# Fitting a nanobody to the C-CAP domain

A methionine sits in a loop just past the end of a strand, beside a surface of mixed greasy and polar side chains. This site belongs to our target, the C-CAP/cofactor C-like domain of adenylyl cyclase-associated protein from Schizosaccharomyces pombe. All structures and outcomes here are computed rather than measured, so real binding may differ.

Target: PPRIELENTKWFVENQVDNHSIVLDSVELNHSVQIFGCSNCTIIIKGKLNTVSMSNCKRTSVVVDTLVAAFDIAKCSNFGCQVMNHVPMIVIDQCDGGSIYLSKSSLSSEVVTSKSTSLNINVPNEEGDYAERAV

Starting nanobody (VHH): QVQLQESGGGLVQPGGSLRLSCAASGFTDSNGTMSWVRQAPGEGREWVSSIIIRPNVKYYADSVKGRFTIARDNVKNTLYLLMDSLKSDDTAVYYCARNKDALLMIRPDYWGQGTQVTVSS

Co-folded model of the target and the binder:
Amino acid sequence: PPRIELENTKWFVENQVDNHSIVLDSVELNHSVQIFGCSNCTIIIKGKLNTVSMSNCKRTSVVVDTLVAAFDIAKCSNFGCQVMNHVPMIVIDQCDGGSIYLSKSSLSSEVVTSKSTSLNINVPNEEGDYAERAV
Amino acid sequence: QVQLQESGGGLVQPGGSLRLSCAASGFTDSNGTMSWVRQAPGEGREWVSSIIIRPNVKYYADSVKGRFTIARDNVKNTLYLLMDSLKSDDTAVYYCARNKDALLMIRPDYWGQGTQVTVSS
């Protein structure tokens, strides 16, 4: 069943369909977000928090500011991920199709992939455009 | 046919203010992102500010936070950039851009022609 709720320190964003109005703007440093089973959604997470995991999603985009630990993406297709400030690590596993847009302050982010295809890592260049980075 | 048309640029003294407008026409969807991007002579493009149309979330580059305000009039389908406390470093051509993706700062699908802002004493 669809839900968006906080239980203790974990936000659950589950089974959303065609929802482009999802904003988590009251996250805290010790919070984590679990995105599961979403289709054709936009999820915006404002603020600084520990981790975000996204699994079993398709045509779903996530925008984050800062993560302390990692952004895990698993079993997703045609996903979008944009880092506005900083994420130290992005782990992508069993995904088909996805674009990741890093910020200037996150050019050194570690991106680890396994069992995935059609991934594009985009970084800002001196021209002010996004250029593809090798995975 | 899709069009973005900027206006409101001009010459202004340091510490002054300007309001840029971007009239958008020909768009049929309510998703995506609108952005202001600027380019000074001989420099690369610099992202300034963006608004994700739905759910109306705003972002600013560190260099303009607290001085610039992005706003959108849904009825007129017009994007604004209110610029206060202008500095010589703000001198550039300011472009309005739009993409269909909800992601920010990606390669825009549409660009305006730009409007010149010059901050000079």

Numbering runs sequentially along each chain, not by an antibody scheme. Target residues are always marked as such; all others are the binder's. Each round edits the incumbent, the best design so far.

## Round 1

Do V57I, L103V and M105I strengthen or weaken the modelled complex?

Prediction: They weaken it and are dropped. In CDR2, I57 keeps valine's contacts. In CDR3, V103 holds target S61 and G80 but loses target C81, Q82 and Y101, while I105 trades target Y130 for target Q82 and M84. Valine's shorter reach may matter, but no edit is isolated.

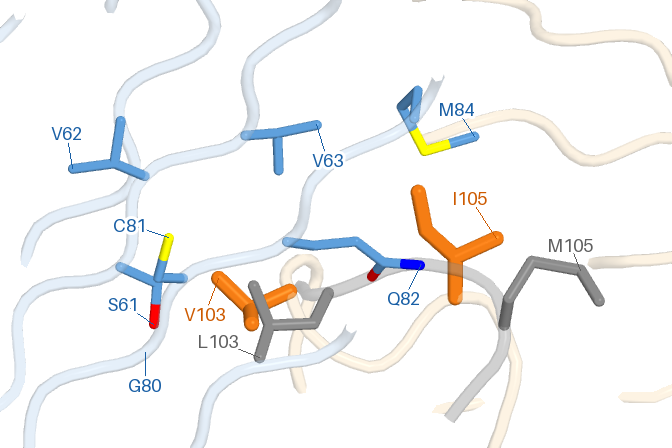
L103V and M105I, with old side chains gray, new ones orange, and target residues including S61, Q82 and M84 blue. In every panel, a dashed line is a polar contact in that particular model; the description keeps to bonds found in a majority of the models.

## Round 2

Would P55Y be worth keeping for binding purposes?

Prediction: No, expected binding declines sharply. In CDR2, P55 nestles against target S21, V23 and I44; with tyrosine, the binder cannot be placed reliably. The large ring probably needs more room than this patch offers.

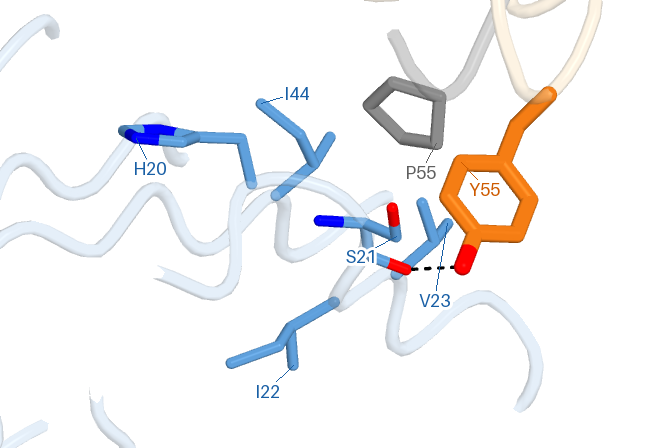
P55Y beside target H20, S21, V23 and I44.

## Round 3

Is the combination of N31D, L104T and M105I beneficial, detrimental or neutral?

Prediction: Neutral, so the incumbent stays. Position 31, in CDR1, makes no lasting contact either way. T104 adds a hydrogen bond to target Q82, while I105 loses the backbone bond to target Y130 and only grazes it. Gains and losses may cancel.

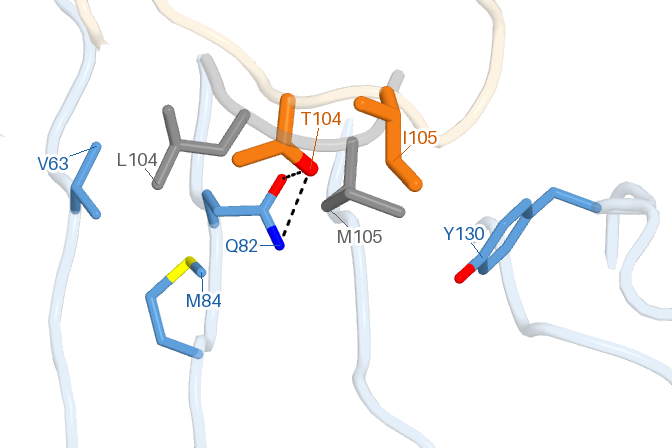
L104T and M105I with target Q82, M84 and Y130.

## Round 4

Would dropping the variant with N31D, M105I and I106F mean missing a better binder?

Prediction: No, it is expected to bind about the same and is set aside. D31 remains off the interface, and I105 leaves target Y130 for target Q82 and M84. F106 exchanges target Y101 for target Q82, M84, S103 and Y130, a rearrangement without net benefit.

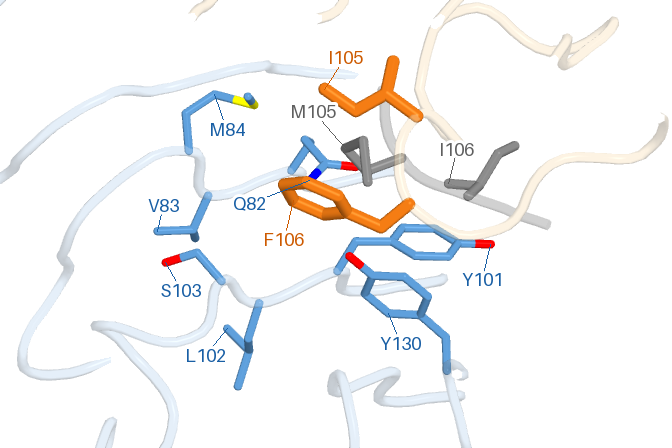
I106F and M105I among target Q82, M84, Y101 and Y130.

## Round 5

Where does L104T stand relative to the incumbent in predicted binding?

Prediction: Level with it, and not adopted. L104 touches target M84 and bonds through its backbone to target Q82. The smaller, polar threonine instead meets target Y101, while M105 picks up target Q82, perhaps compensating.

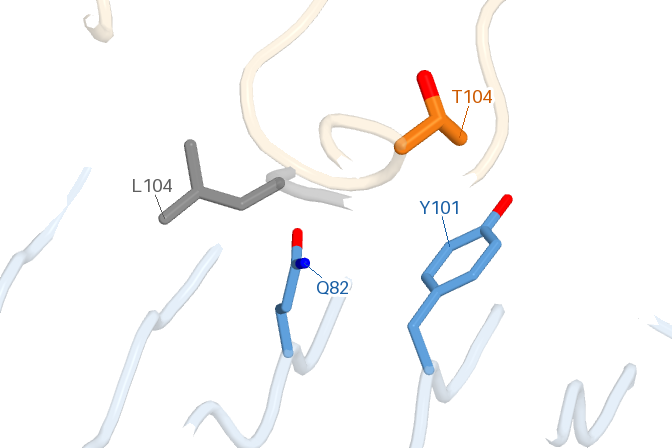
L104T near target Q82 and Y101, with the old binder laid onto the new pose.

## Round 6

What does M105V do to target engagement?

Prediction: Probably nothing, so methionine stays. Valine preserves both the packing and the backbone hydrogen bond with target Y130, suggesting that neither needs a long side chain.

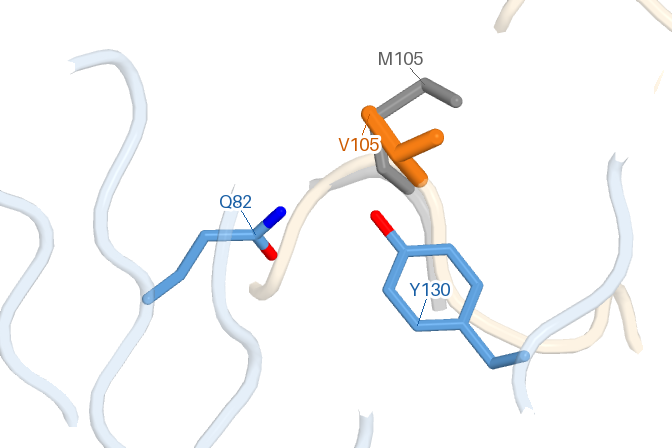
M105V beside target Q82 and Y130.

## Round 7

Does L104S strengthen or weaken the modelled complex?

Prediction: It does neither, and leucine stays. Serine gives up target Q82 and M84 for target Y101, and M105 again takes over at target Q82. The loop seems able to adjust around a small polar residue here.

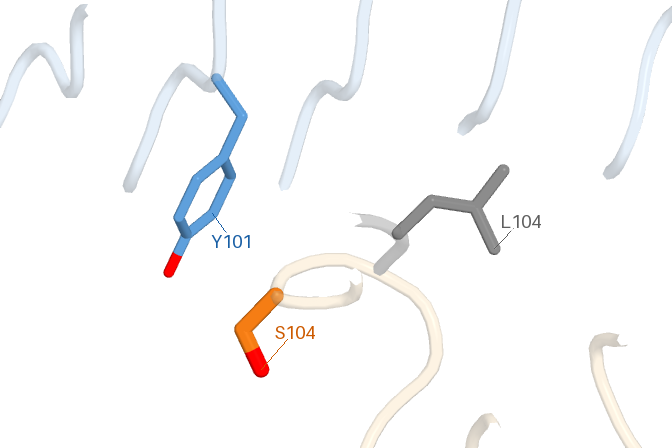
L104S near target Y101, with the old binder overlaid on the new pose.

## Round 8

If Y59V were adopted, would it be worth keeping?

Prediction: No, computed binding declines. In CDR2, Y59 lies against target M84, whereas the valine variant has no dependable placement. A short, branched side chain may lack the reach and flat surface of a ring.

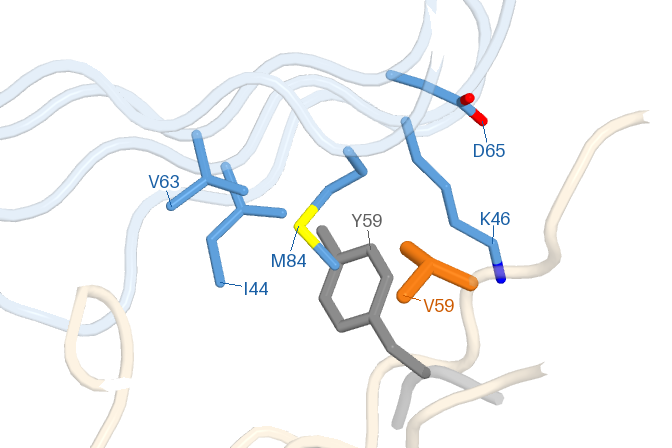
Y59V with target I44, K46, V63 and M84.

## Round 9

Which label fits I106F: beneficial, detrimental or neutral?

Prediction: Slightly beneficial, and it joins the incumbent. Isoleucine touches target Y101; phenylalanine rests on target Q82, M84 and Y130. A broad ring plausibly suits methionine and tyrosine neighbours, though the gain is small and does not show in round 4's combination.

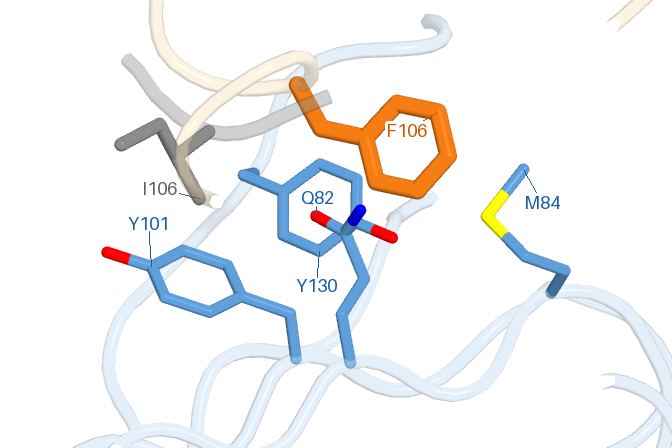
I106F among target Q82, M84, Y101 and Y130.

## Round 10

Would passing over N56G mean missing a better binder?

Prediction: No, modelled binding is about the same, so asparagine stays. Neither residue holds a contact from this CDR2 position. Nearby, P55 loses target S21 and I44, while V57 gains target V23.

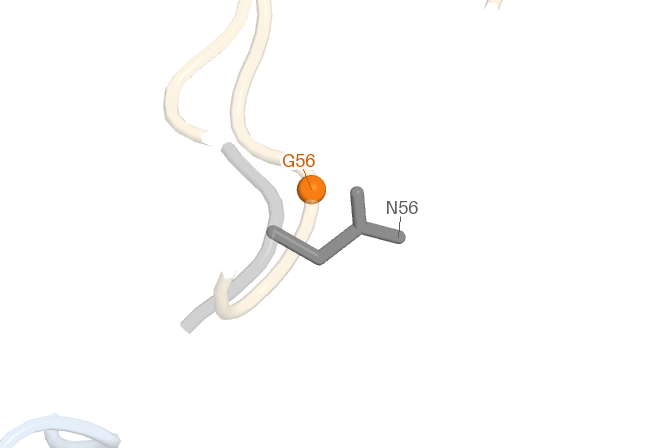
N56G, with no target residue close enough to draw.

## Round 11

Where does the variant with P55V, N56D and M105I stand in predicted binding?

Prediction: Far ahead of the incumbent, and all three edits carry forward. V55 keeps target S21 and V23 but loses target I44. Position 56 still has no stable partner, and I105 touches target M84, as M105 does in the outgoing incumbent. These contacts do not explain so large a gain, and no single edit can claim it.

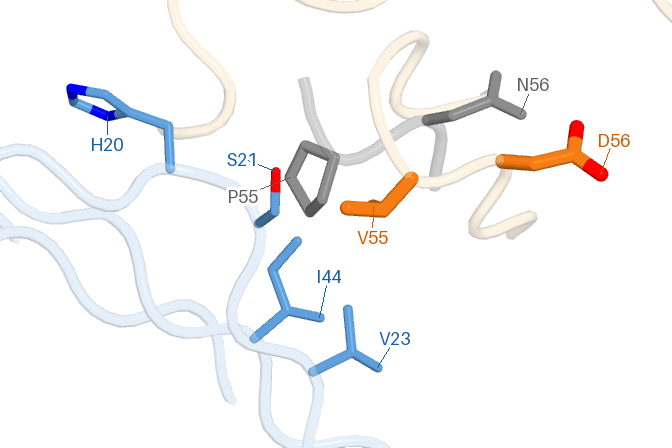
P55V and N56D near target H20, S21, V23 and I44.

## Round 12

How do R54H, Y59H and L103S affect target engagement?

Prediction: Probably very little, and none is kept. H54 replaces packing against target H20 with a hydrogen bond to its backbone. H59 retains target M84 but loses target K46, and S103 gives up all of leucine's contacts. The binder also shifts, forming framework hydrogen bonds to target E126 that may offset the losses.

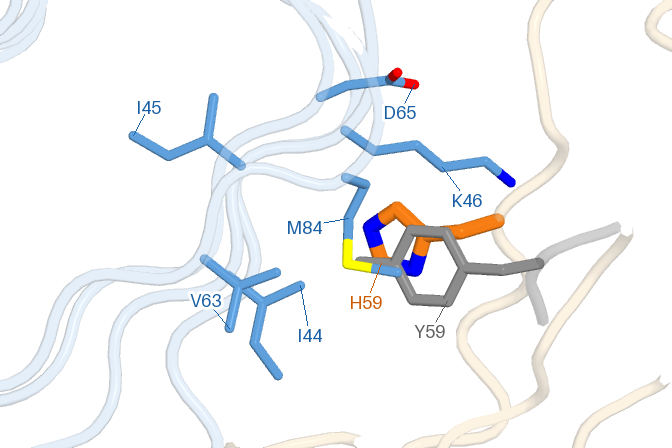
Y59H with target I44, K46, V63 and M84.

## Round 13

Does A102V strengthen or weaken the modelled complex?

Prediction: It strengthens it and is kept. In CDR3, alanine only brushes target T42 and V63, while valine settles against target V63. Its extra methyl groups probably fill a small hydrophobic gap. Nearby, I105 gains a backbone hydrogen bond to target Q82, although framework R45 loses its salt bridge to target D129.

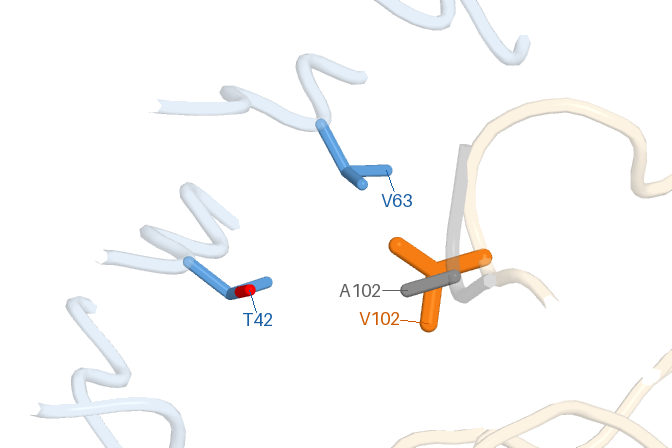
A102V beside target T42 and V63.

## Round 14

Would K58T be worth keeping for binding purposes?

Prediction: Not especially; expected binding barely changes, and lysine stays. Threonine keeps this CDR2 position's backbone hydrogen bond to target K46 and adds another bond to it. Such bonds compete with water, which may limit their value.

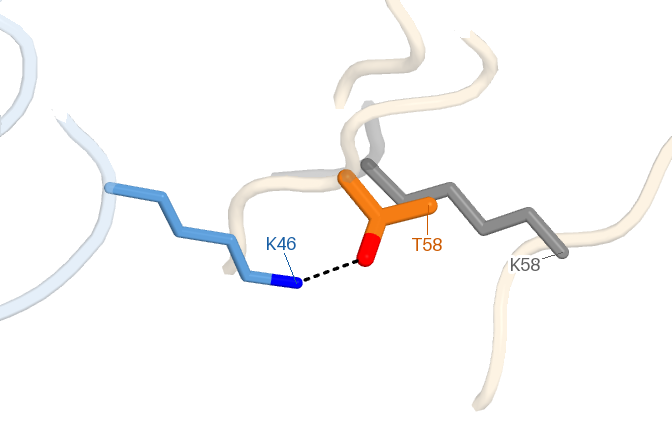
K58T beside target K46.

## Round 15

Taken together, are T33A, K58P and K100D beneficial, detrimental or neutral?

Prediction: Beneficial, and all enter the incumbent. Positions 33 (CDR1) and 100 (CDR3) lack persistent contacts before and after. P58 replaces the backbone bond to target K46 with packing, and neighbouring Y59 gains target I44 and a hydrogen bond to the backbone of target I45. Proline may steady this stretch, but the other edits could contribute through loop shape or charge.

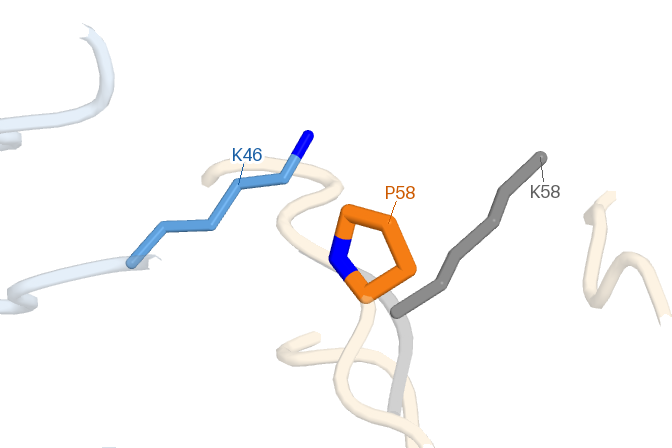
K58P beside target K46.

## Round 16

Would leaving out D56G mean missing a better binder?

Prediction: No, computed binding slips slightly, so aspartate stays. Neither residue engages the target steadily, and the contacts leave the result unexplained. Glycine may loosen the loop, though it was tolerated in place of asparagine, or the lost charge may matter.

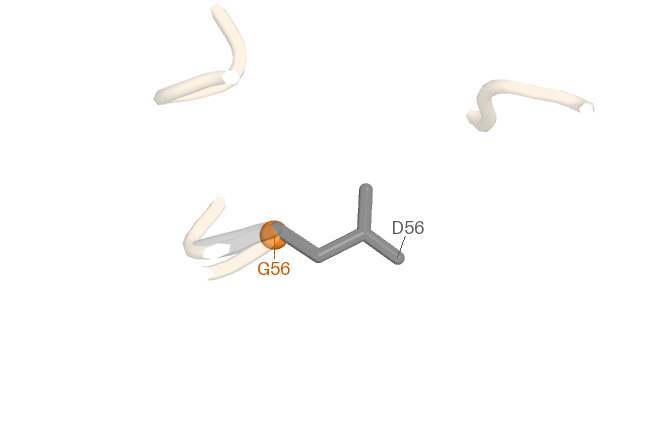
D56G, with no target residue near enough to show.

## Round 17

What is the consequence of V102M for target engagement?

Prediction: Probably weaker engagement, so valine stays. Methionine keeps target V63 and also reaches target T42, but I52 loses target I44 and R54 loses target S21. The longer side chain may overfill the gap and nudge CDR2 away.

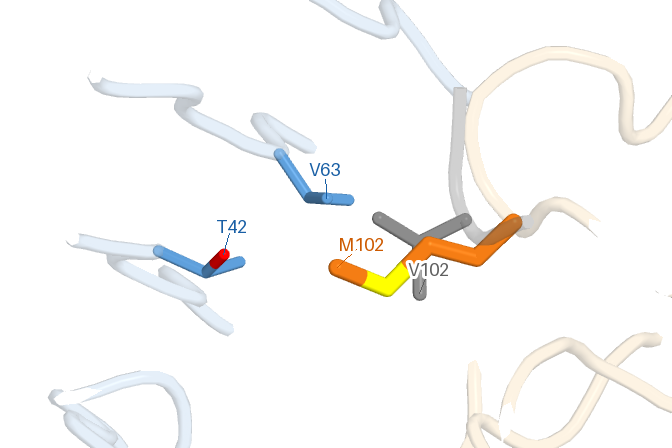
V102M beside target T42 and V63.

## What this target wants

The overall best design comes from round 15 and carries T33A, P55V, N56D, K58P, K100D, A102V, M105I and I106F. It is predicted to bind far better than the start, with a confidently modelled interface.

Final nanobody: QVQLQESGGGLVQPGGSLRLSCAASGFTDSNGAMSWVRQAPGEGREWVSSIIIRVDVPYYADSVKGRFTIARDNVKNTLYLLMDSLKSDDTAVYYCARNDDVLLIFRPDYWGQGTQVTVSS

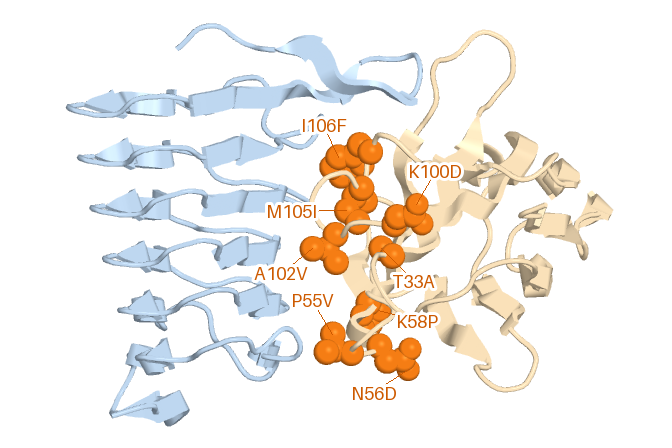
The final complex, with the target pale blue, the binder pale orange, and side chains that differ from the start as orange spheres.

The predictions favor two largely hydrophobic contact patches, supported by backbone hydrogen bonds. In CDR2, V55, V57, P58 and Y59 cover target V23, I44 and K46, with Y59 joining framework W47 at target M84. A compact side chain appears to suit position 55, and a ring position 59.

In CDR3, they favor a modest branched residue at 102 against target V63 and, slightly, an aromatic at 106 against target M84 and Y130. L103 spans the strands around target S61 and Y101, though its contribution is never isolated. Positions 104 and 105 bond through their backbones to target Q82 and, in the starting design, tolerate smaller side chains.

The predictions argue against tyrosine at 55, valine at 59, methionine at 102 and, mildly, glycine in place of D56. They support P55V, N56D and M105I as one set, and T33A, K58P and K100D as another, without showing how the credit divides within either.